# An antibody Fv against 3-dehydroquinate dehydratase

The surface this antibody covers on bacterial 3-dehydroquinate dehydratase centres on a loop bearing a histidine. On one side lies a short helical turn with a proline and a glutamate; on the other, helices present a mix of hydrophobic and acidic side chains.

Target: MKKIAILNGPNLDRLGKREPEIYGHTTLADLEASLRAEFASTAELDFFQSNHEGALIDKIAVLADAKFDGIVINGAALTHTSVALRDALAGAHLPTVEVHISNIYKREEFRHTSLTAPIALAVISGLGLEGYFAAIRFLLKR

Starting Fv: VH: QVQLVQSGAEVKKPGASVKVSCKAFGYTFTDVETHWVRQAPGQGLEWVGWINMFLPVARYAQKFQGRVTMTRDTSISTAYMELSRLRSDDTAVYYCARWSKDLGAGLGSWGQGTMVTVSS VL: DIQMTQSPSSVSASVGDRVTIACQASQYVDKYLNWYQQRPGKAPQLLIYAATSLQSGVPSRFSGSGSGTDFTLTINSLQPEDFATYYCQQSLSAYSTFGGGTKLEIK

The two are predicted to dock like this:
């Protein structure tokens, strides 16, 4: 089975507990359980969330060394600020899809630029949690 | 603008089950949760629960845990609420309502209501 | 569970009056407090979301205020169509709750 990592950046551990007008009430744990159920026979899924830039960078290095087949990443705020995360993804040479739950282009101007998007094969923004499913399906069909 | 149309009134005996449908027309891809709210005759609004329209994830008020099941069929934009082991105090109008982030928050669209009468 | 307490449970007023309805949450709900109007025999309708934001199509005589635990709905210059029951609702928690309602009656 292909090995796909799902990486979530800062504050996504609070999904379903804050800003319900943006994200609703479904939690990160709900999402993970649903993804595992959907792909149980087709993918080995590895989930990691951190509020720390360095922890995400270290995790990406581990995934590269373990020869994962792809990365789905929601960098949250780090999407817009972290050259270090961008460089870690570039150096890993793993197929990467970037995801955003909200449509970042409807939000504040500082969210309209993604430092990690140029490394990704695709960007999915504004499809809610469905974006994670779409990203995994794409990576599995490659 | 979302329009919600619910299934028709039901009369049930105690111990039976009822399944109410709620079909959305129009703008549905921004909706993340369908809520169910009931109102007994002469009483206030009582939240029953919600279901996520994209995932098989639901949350129920503690009072209904174990008796209510919410499902959806996204191919026809329809949510369902099934309430089992009916009692006379389940007699109420059952509303579906949708939260939509395009409306900022809150339950911006409501169905017309489905009267469920439980009597022997 | 977060309990929502509305006061008063009923109020009598005349056309042209100003009416204030209070809603208190048992726990902090930030701005995630919504107000609904329900006319007899009709489904509820959203009036105000996020404590202070008017839903599209709601007359400007309706206003909401407050944050945290204490919230107020104010209706300035009552009209005949405003005689209805009003509910507050918190939407911060995954387990939503409504207030008991405030019936606004013509004096």
């Amino acid at each position: 089975m292909k090995k796909i990592a799902i990486l979530n950046g800062p504050n996504l551990d609070r999904l379903g507990k804050r800003e319900p007008e943006i994200y609703g009430h479904t939690t990160l744990a709900d999402l993970e359980a649903s993804l595992r159920a959907e792909f149980a026979s087709t993918a080995e899924l590895d989930f990691f969330q951190s509020n720390h830039e360095g922890a995400l960078i270290d995790k990406i290095a581990v995934l590269a060394d373990a020869k994962f087949d792809g990365i789905v990443i929601n960098g949250a705020a780090l999407t817009h600020t972290s050259v270090a995360l961008r460089d870690a993804l570039a150096g890993a040479h793993l197929p990467t899809v970037e995801v955003h739950i909200s449509n970042i282009y409807k939000r504040e101007e500082f969210r309209h630029t993604s430092l990690t998007a140029p490394i990704a094969l695709a960007v999915i923004s504004g499809l809610g949690l469905e974006g994670y499913f779409a990203a995994i399906r794409f990576l599995l069909k490659r | 603008q979302v329009q919600l149309v619910q299934s028709g009134a039901e009369v049930k005996k105690p111990g039976a089950s009822v399944k109410v449908s709620c079909k959305a027309f129009g703008y549905t891809f921004t909706d993340v949760e369908t809520h169910w709210v009931r109102q007994a005759p002469g009483q206030g609004l009582e939240w029953v629960g919600w279901i996520n329209m994209f995932l098989p994830v639901a949350r129920y008020a503690q009072k209904f845990q174990g008796r209510v099941t919410m499902t959806r069929d996204t191919s026809i934009s329809t949510a369902y609420m099934e309430l089992s082991r009916l009692r006379s105090d389940d007699t109420a109008v059952y509303y579906c309502a949708r939260w939509s982030k395009d409306l900022g928050a809150g339950l911006g669209s409501w169905g017309q209501g489905t009267m469920v009468t439980v009597s022997s | 569970d977060i309990q929502m307490t509305q006061s008063p449970s009923s109020v009598s007023a005349s056309v042209g009056d100003r009416v204030t309805i209070a809603c208190q949450a048992s726990q902090y709900v930030d701005k995630y407090l919504n107000w609904y109007q329900q006319r007899p025999g009709k489904a509820p309708q959203l009036l105000i979301y996020a404590a202070t934001s008017l839903q599209s199509g709601v007359p400007s005589r309706f206003s909401g205020s407050g944050s945290g635990t204490d919230f107020t709905l104010t209706i300035n210059s009552l009209q005949p169509e405003d005689f209805a029951t009003y509910y507050c609702q918190q939407s911060l928690s995954a387990y939503s709750t409504f207030g008991g309602g405030t019936k606004l009656e013509i004096k």

HC and LC mark the antibody's heavy and light chains, each numbered sequentially; residues without a prefix belong to the target. All structures and outcomes come from comparing computer-predicted interfaces, and none is measured.

At the start, the Fv surrounds H25. HC E33 hydrogen-bonds to its side chain and backbone, HC W50 and LC A94 lie against it, and the backbone of LC S91, LC L92 and LC S93 adds hydrogen bonds. On the flanks, LC Y32 meets P20 and E21, HC L55 covers L129 and F133, and salt bridges join LC K31 to E21 and HC R59 to D30.

## Mutant 1

With HC E33→R, HC L55→W and LC Y32→V, the design ranks far lower than the start. It cannot be placed reliably, so its new contacts are unknown. Arginine probably cannot replace glutamate as a hydrogen-bond acceptor for H25, but both flanks change too.

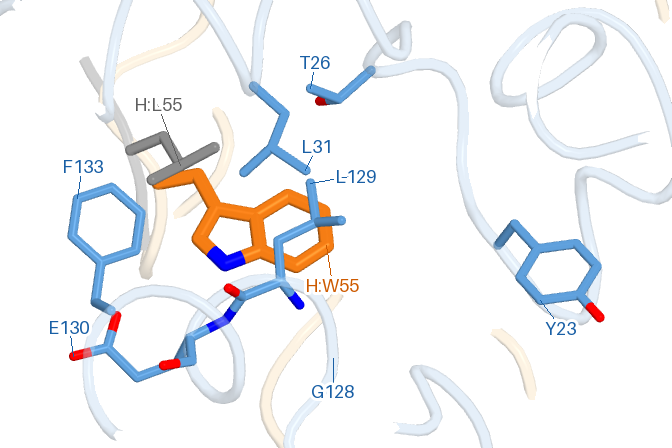
HC L55→W overlaid on the earlier pose near L129 and F133, with the old side chain gray, the new one orange and target residues blue. Throughout, dashed lines are the polar contacts of just the one model drawn; the text goes by what most predictions agree on, which may be fewer bonds.

## Mutant 2

HC W99→L, HC K101→D and LC L92→Y together rank far lower. HC W99 and LC L92 originally rest against P20, and HC K101 grazes E21. An aspartate might repel that glutamate, though no dependable geometry emerges to check this.

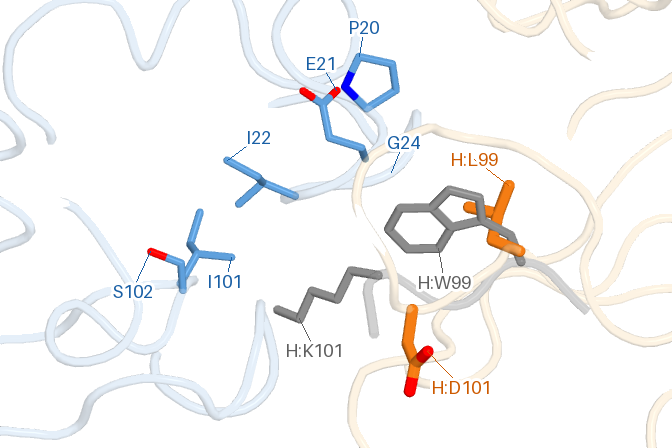
HC W99→L and HC K101→D beside P20, E21, I22 and G24.

## Mutant 3

HC N52→L leaves the ranking essentially unchanged and is not kept. A hydrogen bond to T26 gives way to packing against it, suggesting that either kind of contact serves.

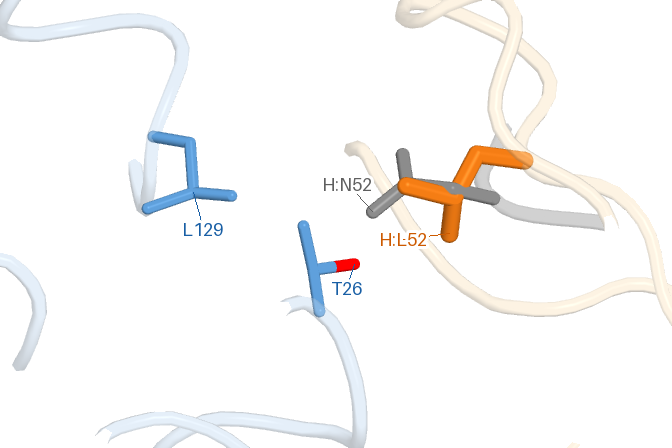
HC N52→L with T26 and L129.

## Mutant 4

Pairing HC E33→R with HC P56→Q ranks far lower, and the Fv's position becomes uncertain. The proline only brushes S34, so losing the glutamate's bonds to H25 seems the likelier cause, although replacing a proline can also reshape a loop.

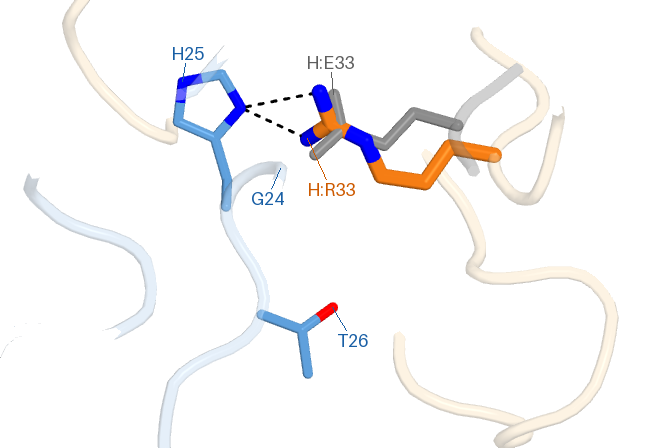
HC E33→R near G24, H25 and T26.

## Mutant 5

The combination of HC E33→N and HC V57→E ranks far lower, again without a trustworthy pose. Asparagine may be too short to hold H25, while the new glutamate puts negative charge where valine lay against the acidic D30.

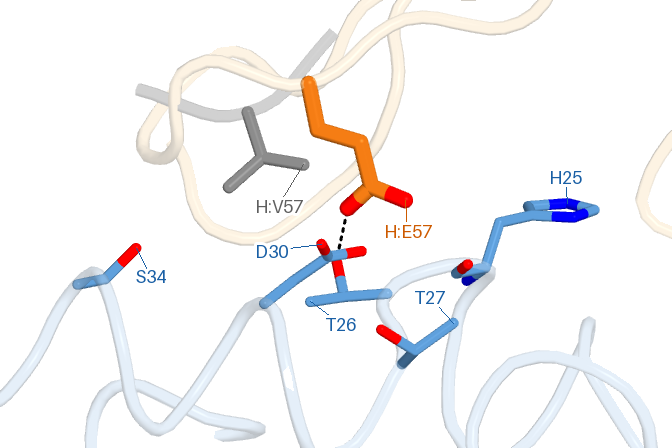
HC V57→E near T26, T27 and D30.

## Mutant 6

LC S93→T ranks about level with the start, which remains the running best. The hydrogen bond to H25 comes from the backbone at this position and survives the added methyl group.

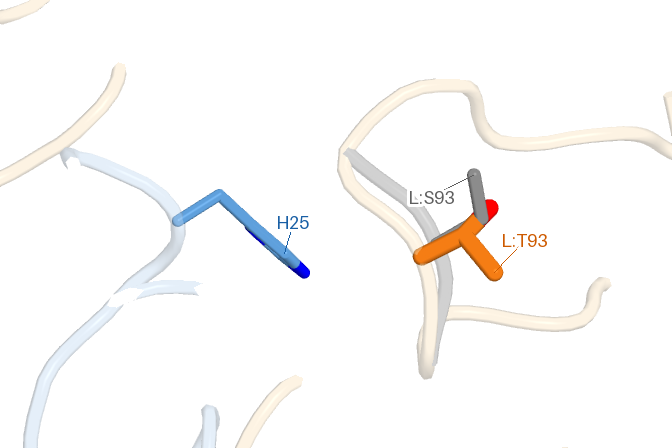
LC S93→T beside H25.

## Mutant 7

HC D31→N with HC N52→Y ranks higher and becomes the running best. Tyrosine trades the T26 hydrogen bond for packing against T26 and L129, while HC N31 just reaches G128, where aspartate had no steady contact. The ring's reach, greater than leucine's in mutant 3, plausibly helps, but neither substitution is tested alone.

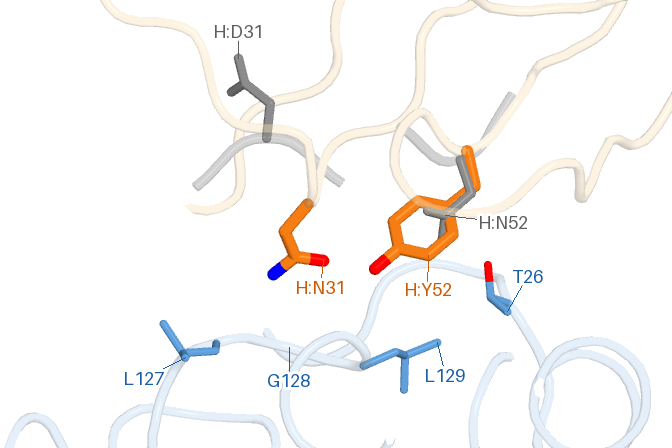
HC N52→Y and HC D31→N with T26, G128 and L129.

## Mutant 8

Introducing HC W50→L and HC R59→H sends the design far lower than the running best. No reliable arrangement is predicted. The indole against H25 is gone, and a shorter, mostly neutral histidine is unlikely to preserve the D30 salt bridge.

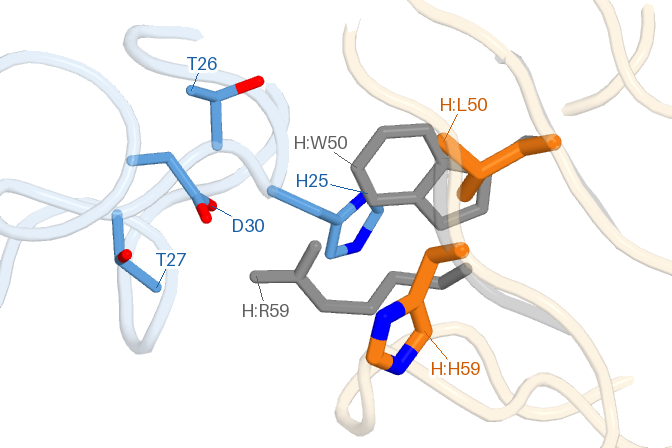
HC R59→H and HC W50→L overlaid on the earlier pose near H25 and D30.

## Mutant 9

This mutant carries HC Y52→S, LC Y32→V and LC S91→W, and ranks far lower. Serine scarcely reaches T26, and valine only skims P20 and E21. The tryptophan keeps the backbone bond to H25 and presses against it, but HC E33's packing and LC L92's backbone bond there disappear, which suggests crowding.

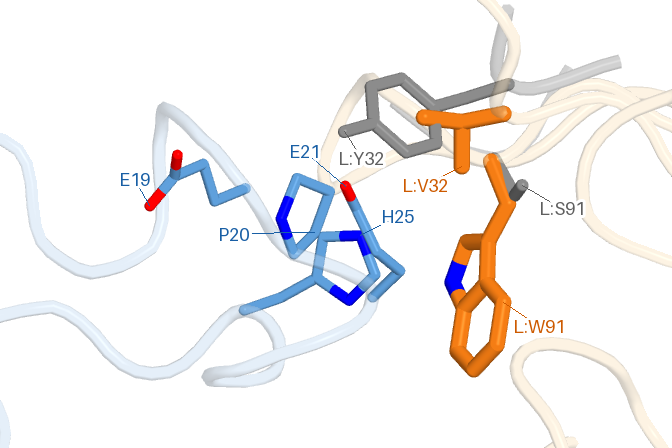
LC Y32→V and LC S91→W with P20, E21 and H25.

## Mutant 10

HC W50→K plus HC W99→F ranks far lower. The tryptophans had covered H25 and G24 respectively, and their replacements cannot be located with confidence. A flexible, charged lysine is probably a poor substitute for an aromatic wall beside H25.

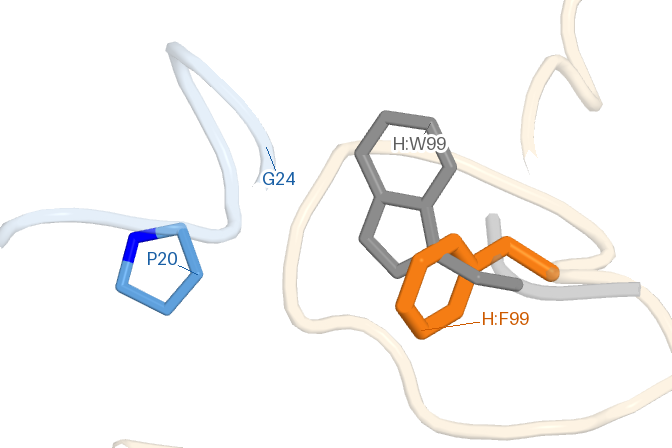
HC W99→F overlaid on the earlier pose near P20 and G24.

## Mutant 11

With HC P56→G, HC K101→L and LC Y32→V, the design ranks higher, and all three are carried forward. Leucine lies against G24, whereas lysine lay against E21, and HC W99 shifts from G24 to H25. Valine keeps P20 but gives up E21, so tyrosine's hydrogen bond appears dispensable here, as does the lost LC L92 backbone bond to H25. HC position 56 makes no steady contact before or after, and the gain cannot be assigned to any one substitution.

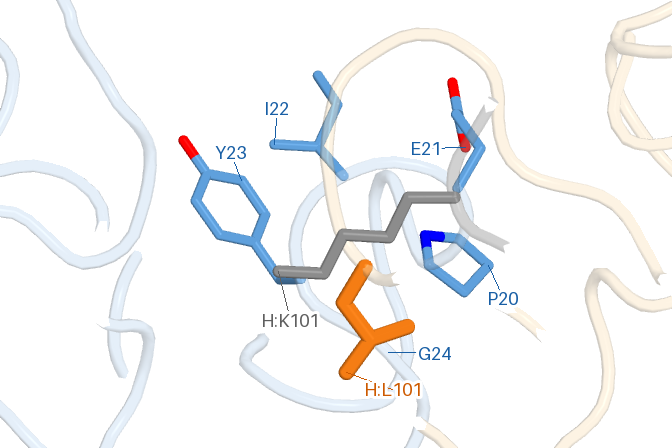
HC K101→L near E21, I22 and G24.

## Mutant 12

LC L92→Y and LC S93→K rank lower together. Packing on P20 and the LC S93 backbone bond to H25 fade to glancing contacts, and LC A94 leaves H25. LC S91 gains a hydrogen bond to H25, apparently too little to offset a less snug CDR-L3.

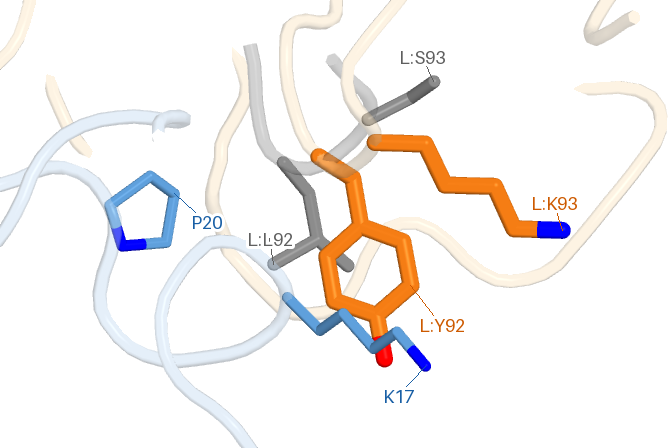
LC L92→Y and LC S93→K with K17 and P20.

## Mutant 13

On its own, HC F54→L ranks lower. Leucine retains E130 but exchanges F133 for L129, suggesting that the contact between aromatic rings is worth more than the aliphatic one replacing it.

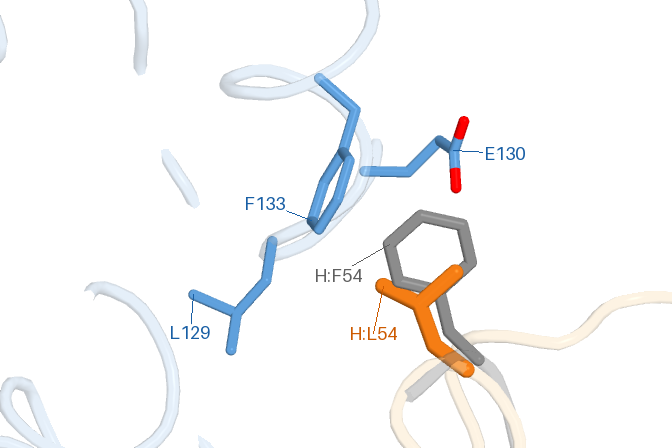
HC F54→L beside L129, E130 and F133.

## Mutant 14

HC W99→L, now alone, ranks higher and gives a new running best. Tryptophan lay against P20, E21 and H25, whereas leucine merely grazes H25. The benefit may come from making room for its neighbours: HC A105 now meets P20, and HC L101 moves from G24 to E21. In mutant 2, other substitutions and an earlier background accompanied this same change.

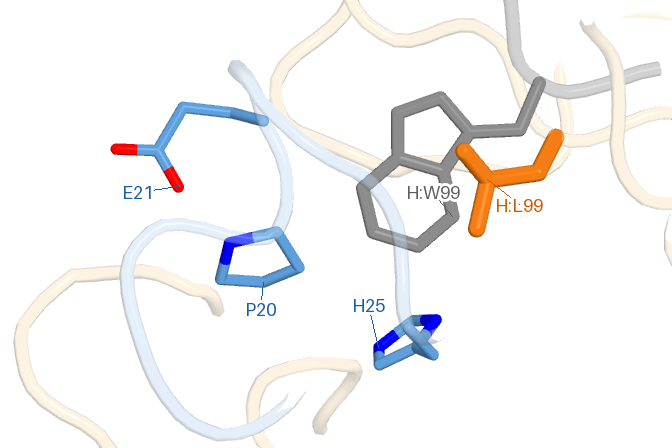
HC W99→L with P20, E21 and H25.

## Mutant 15

HC A105→R ranks far lower. Arginine keeps alanine's packing on P20 and E21 and adds hydrogen bonds to H25 and the P20 backbone, while CDR-L3 gains backbone bonds to H25. However, HC E33 loses its entire hold on H25. The arginine seems to displace a more valuable partner.

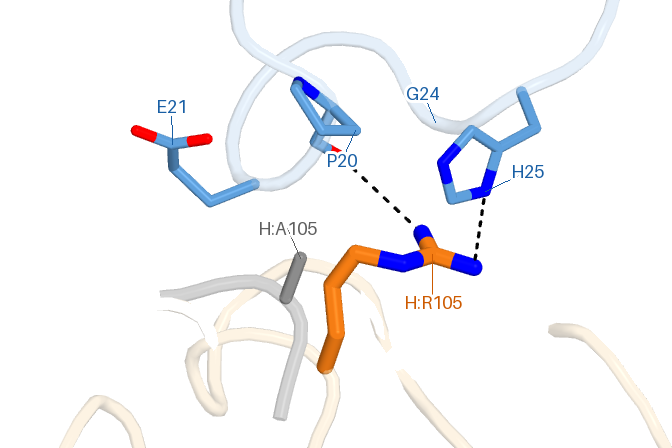
HC A105→R among P20, E21, G24 and H25.

## Mutant 16

Combining HC W50→D, HC L55→F and LC L92→N puts the design far lower. Phenylalanine adds T26, L31 and L129 to leucine's S34 and F133, and HC T30 bonds to E130. Yet aspartate loses H25, asparagine hardly reaches P20, and HC Y52 and HC V57 come away from T26 and D30. These losses presumably outweigh the broader flank.

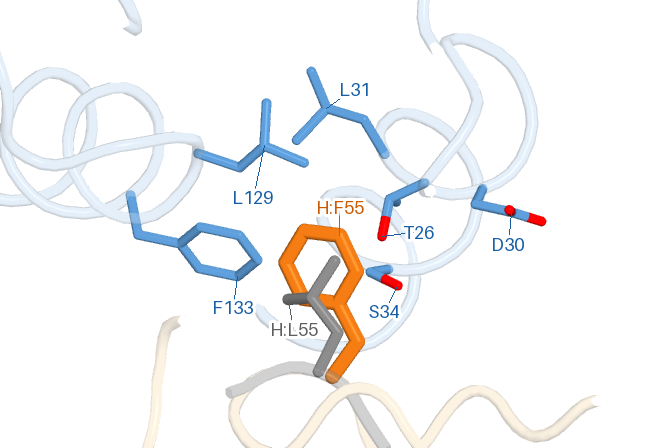
HC L55→F near L31, S34, L129 and F133.

## Mutant 17

A mutant with HC L55→I, HC A105→G and LC L92→Y ranks lower. Isoleucine adds L31 and L129, among other gains nearby, but glycine and tyrosine give up close packing on P20. HC L101 also leaves E21 as LC V32 picks it up. Uncovering the proline is a plausible cost.

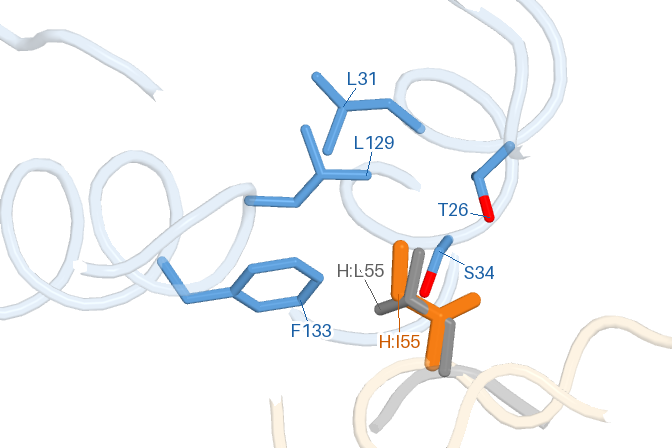
HC L55→I near L31, S34, L129 and F133.

## What this target wants

The best design is mutant 14, which ranks far higher than the start and has a confidently predicted interface. It carries HC D31→N, HC N52→Y, HC P56→G, HC W99→L, HC K101→L and LC Y32→V.

Final Fv: VH: QVQLVQSGAEVKKPGASVKVSCKAFGYTFTNVETHWVRQAPGQGLEWVGWIYMFLGVARYAQKFQGRVTMTRDTSISTAYMELSRLRSDDTAVYYCARLSLDLGAGLGSWGQGTMVTVSS VL: DIQMTQSPSSVSASVGDRVTIACQASQYVDKVLNWYQQRPGKAPQLLIYAATSLQSGVPSRFSGSGSGTDFTLTINSLQPEDFATYYCQQSLSAYSTFGGGTKLEIK

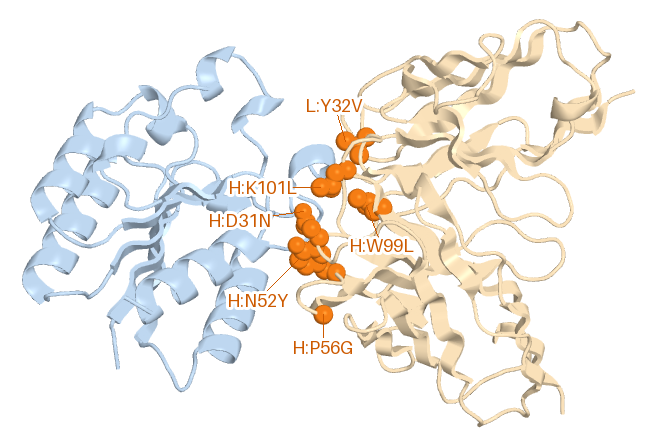
The final complex, with the target pale blue, the binder pale orange and side chains that differ from the start as orange spheres.

The predictions favor enclosing H25 with a glutamate at HC 33, a tryptophan at HC 50, the backbone of LC 91 and LC 93, and a small side chain at LC 94. Every mutant replacing HC E33 or HC W50 ranks far lower, although each also carries other substitutions.

On one flank, they favor aromatic rings at HC 52 against T26 and at HC 54 against E130 and F133, with leucine at HC 55 over S34 and F133. HC V57 and the positive HC R59 attend to D30. Around P20 and E21, the preference is for aliphatic side chains of modest size: HC L101, HC A105, LC V32 and LC L92, with HC L99 apparently leaving them room.

The changes to avoid, on these predictions, are those that crowd H25 with long or bulky side chains, uncover P20 or remove the ring beside F133. Extra contacts do not appear to compensate for separating H25 from its glutamate or its tryptophan.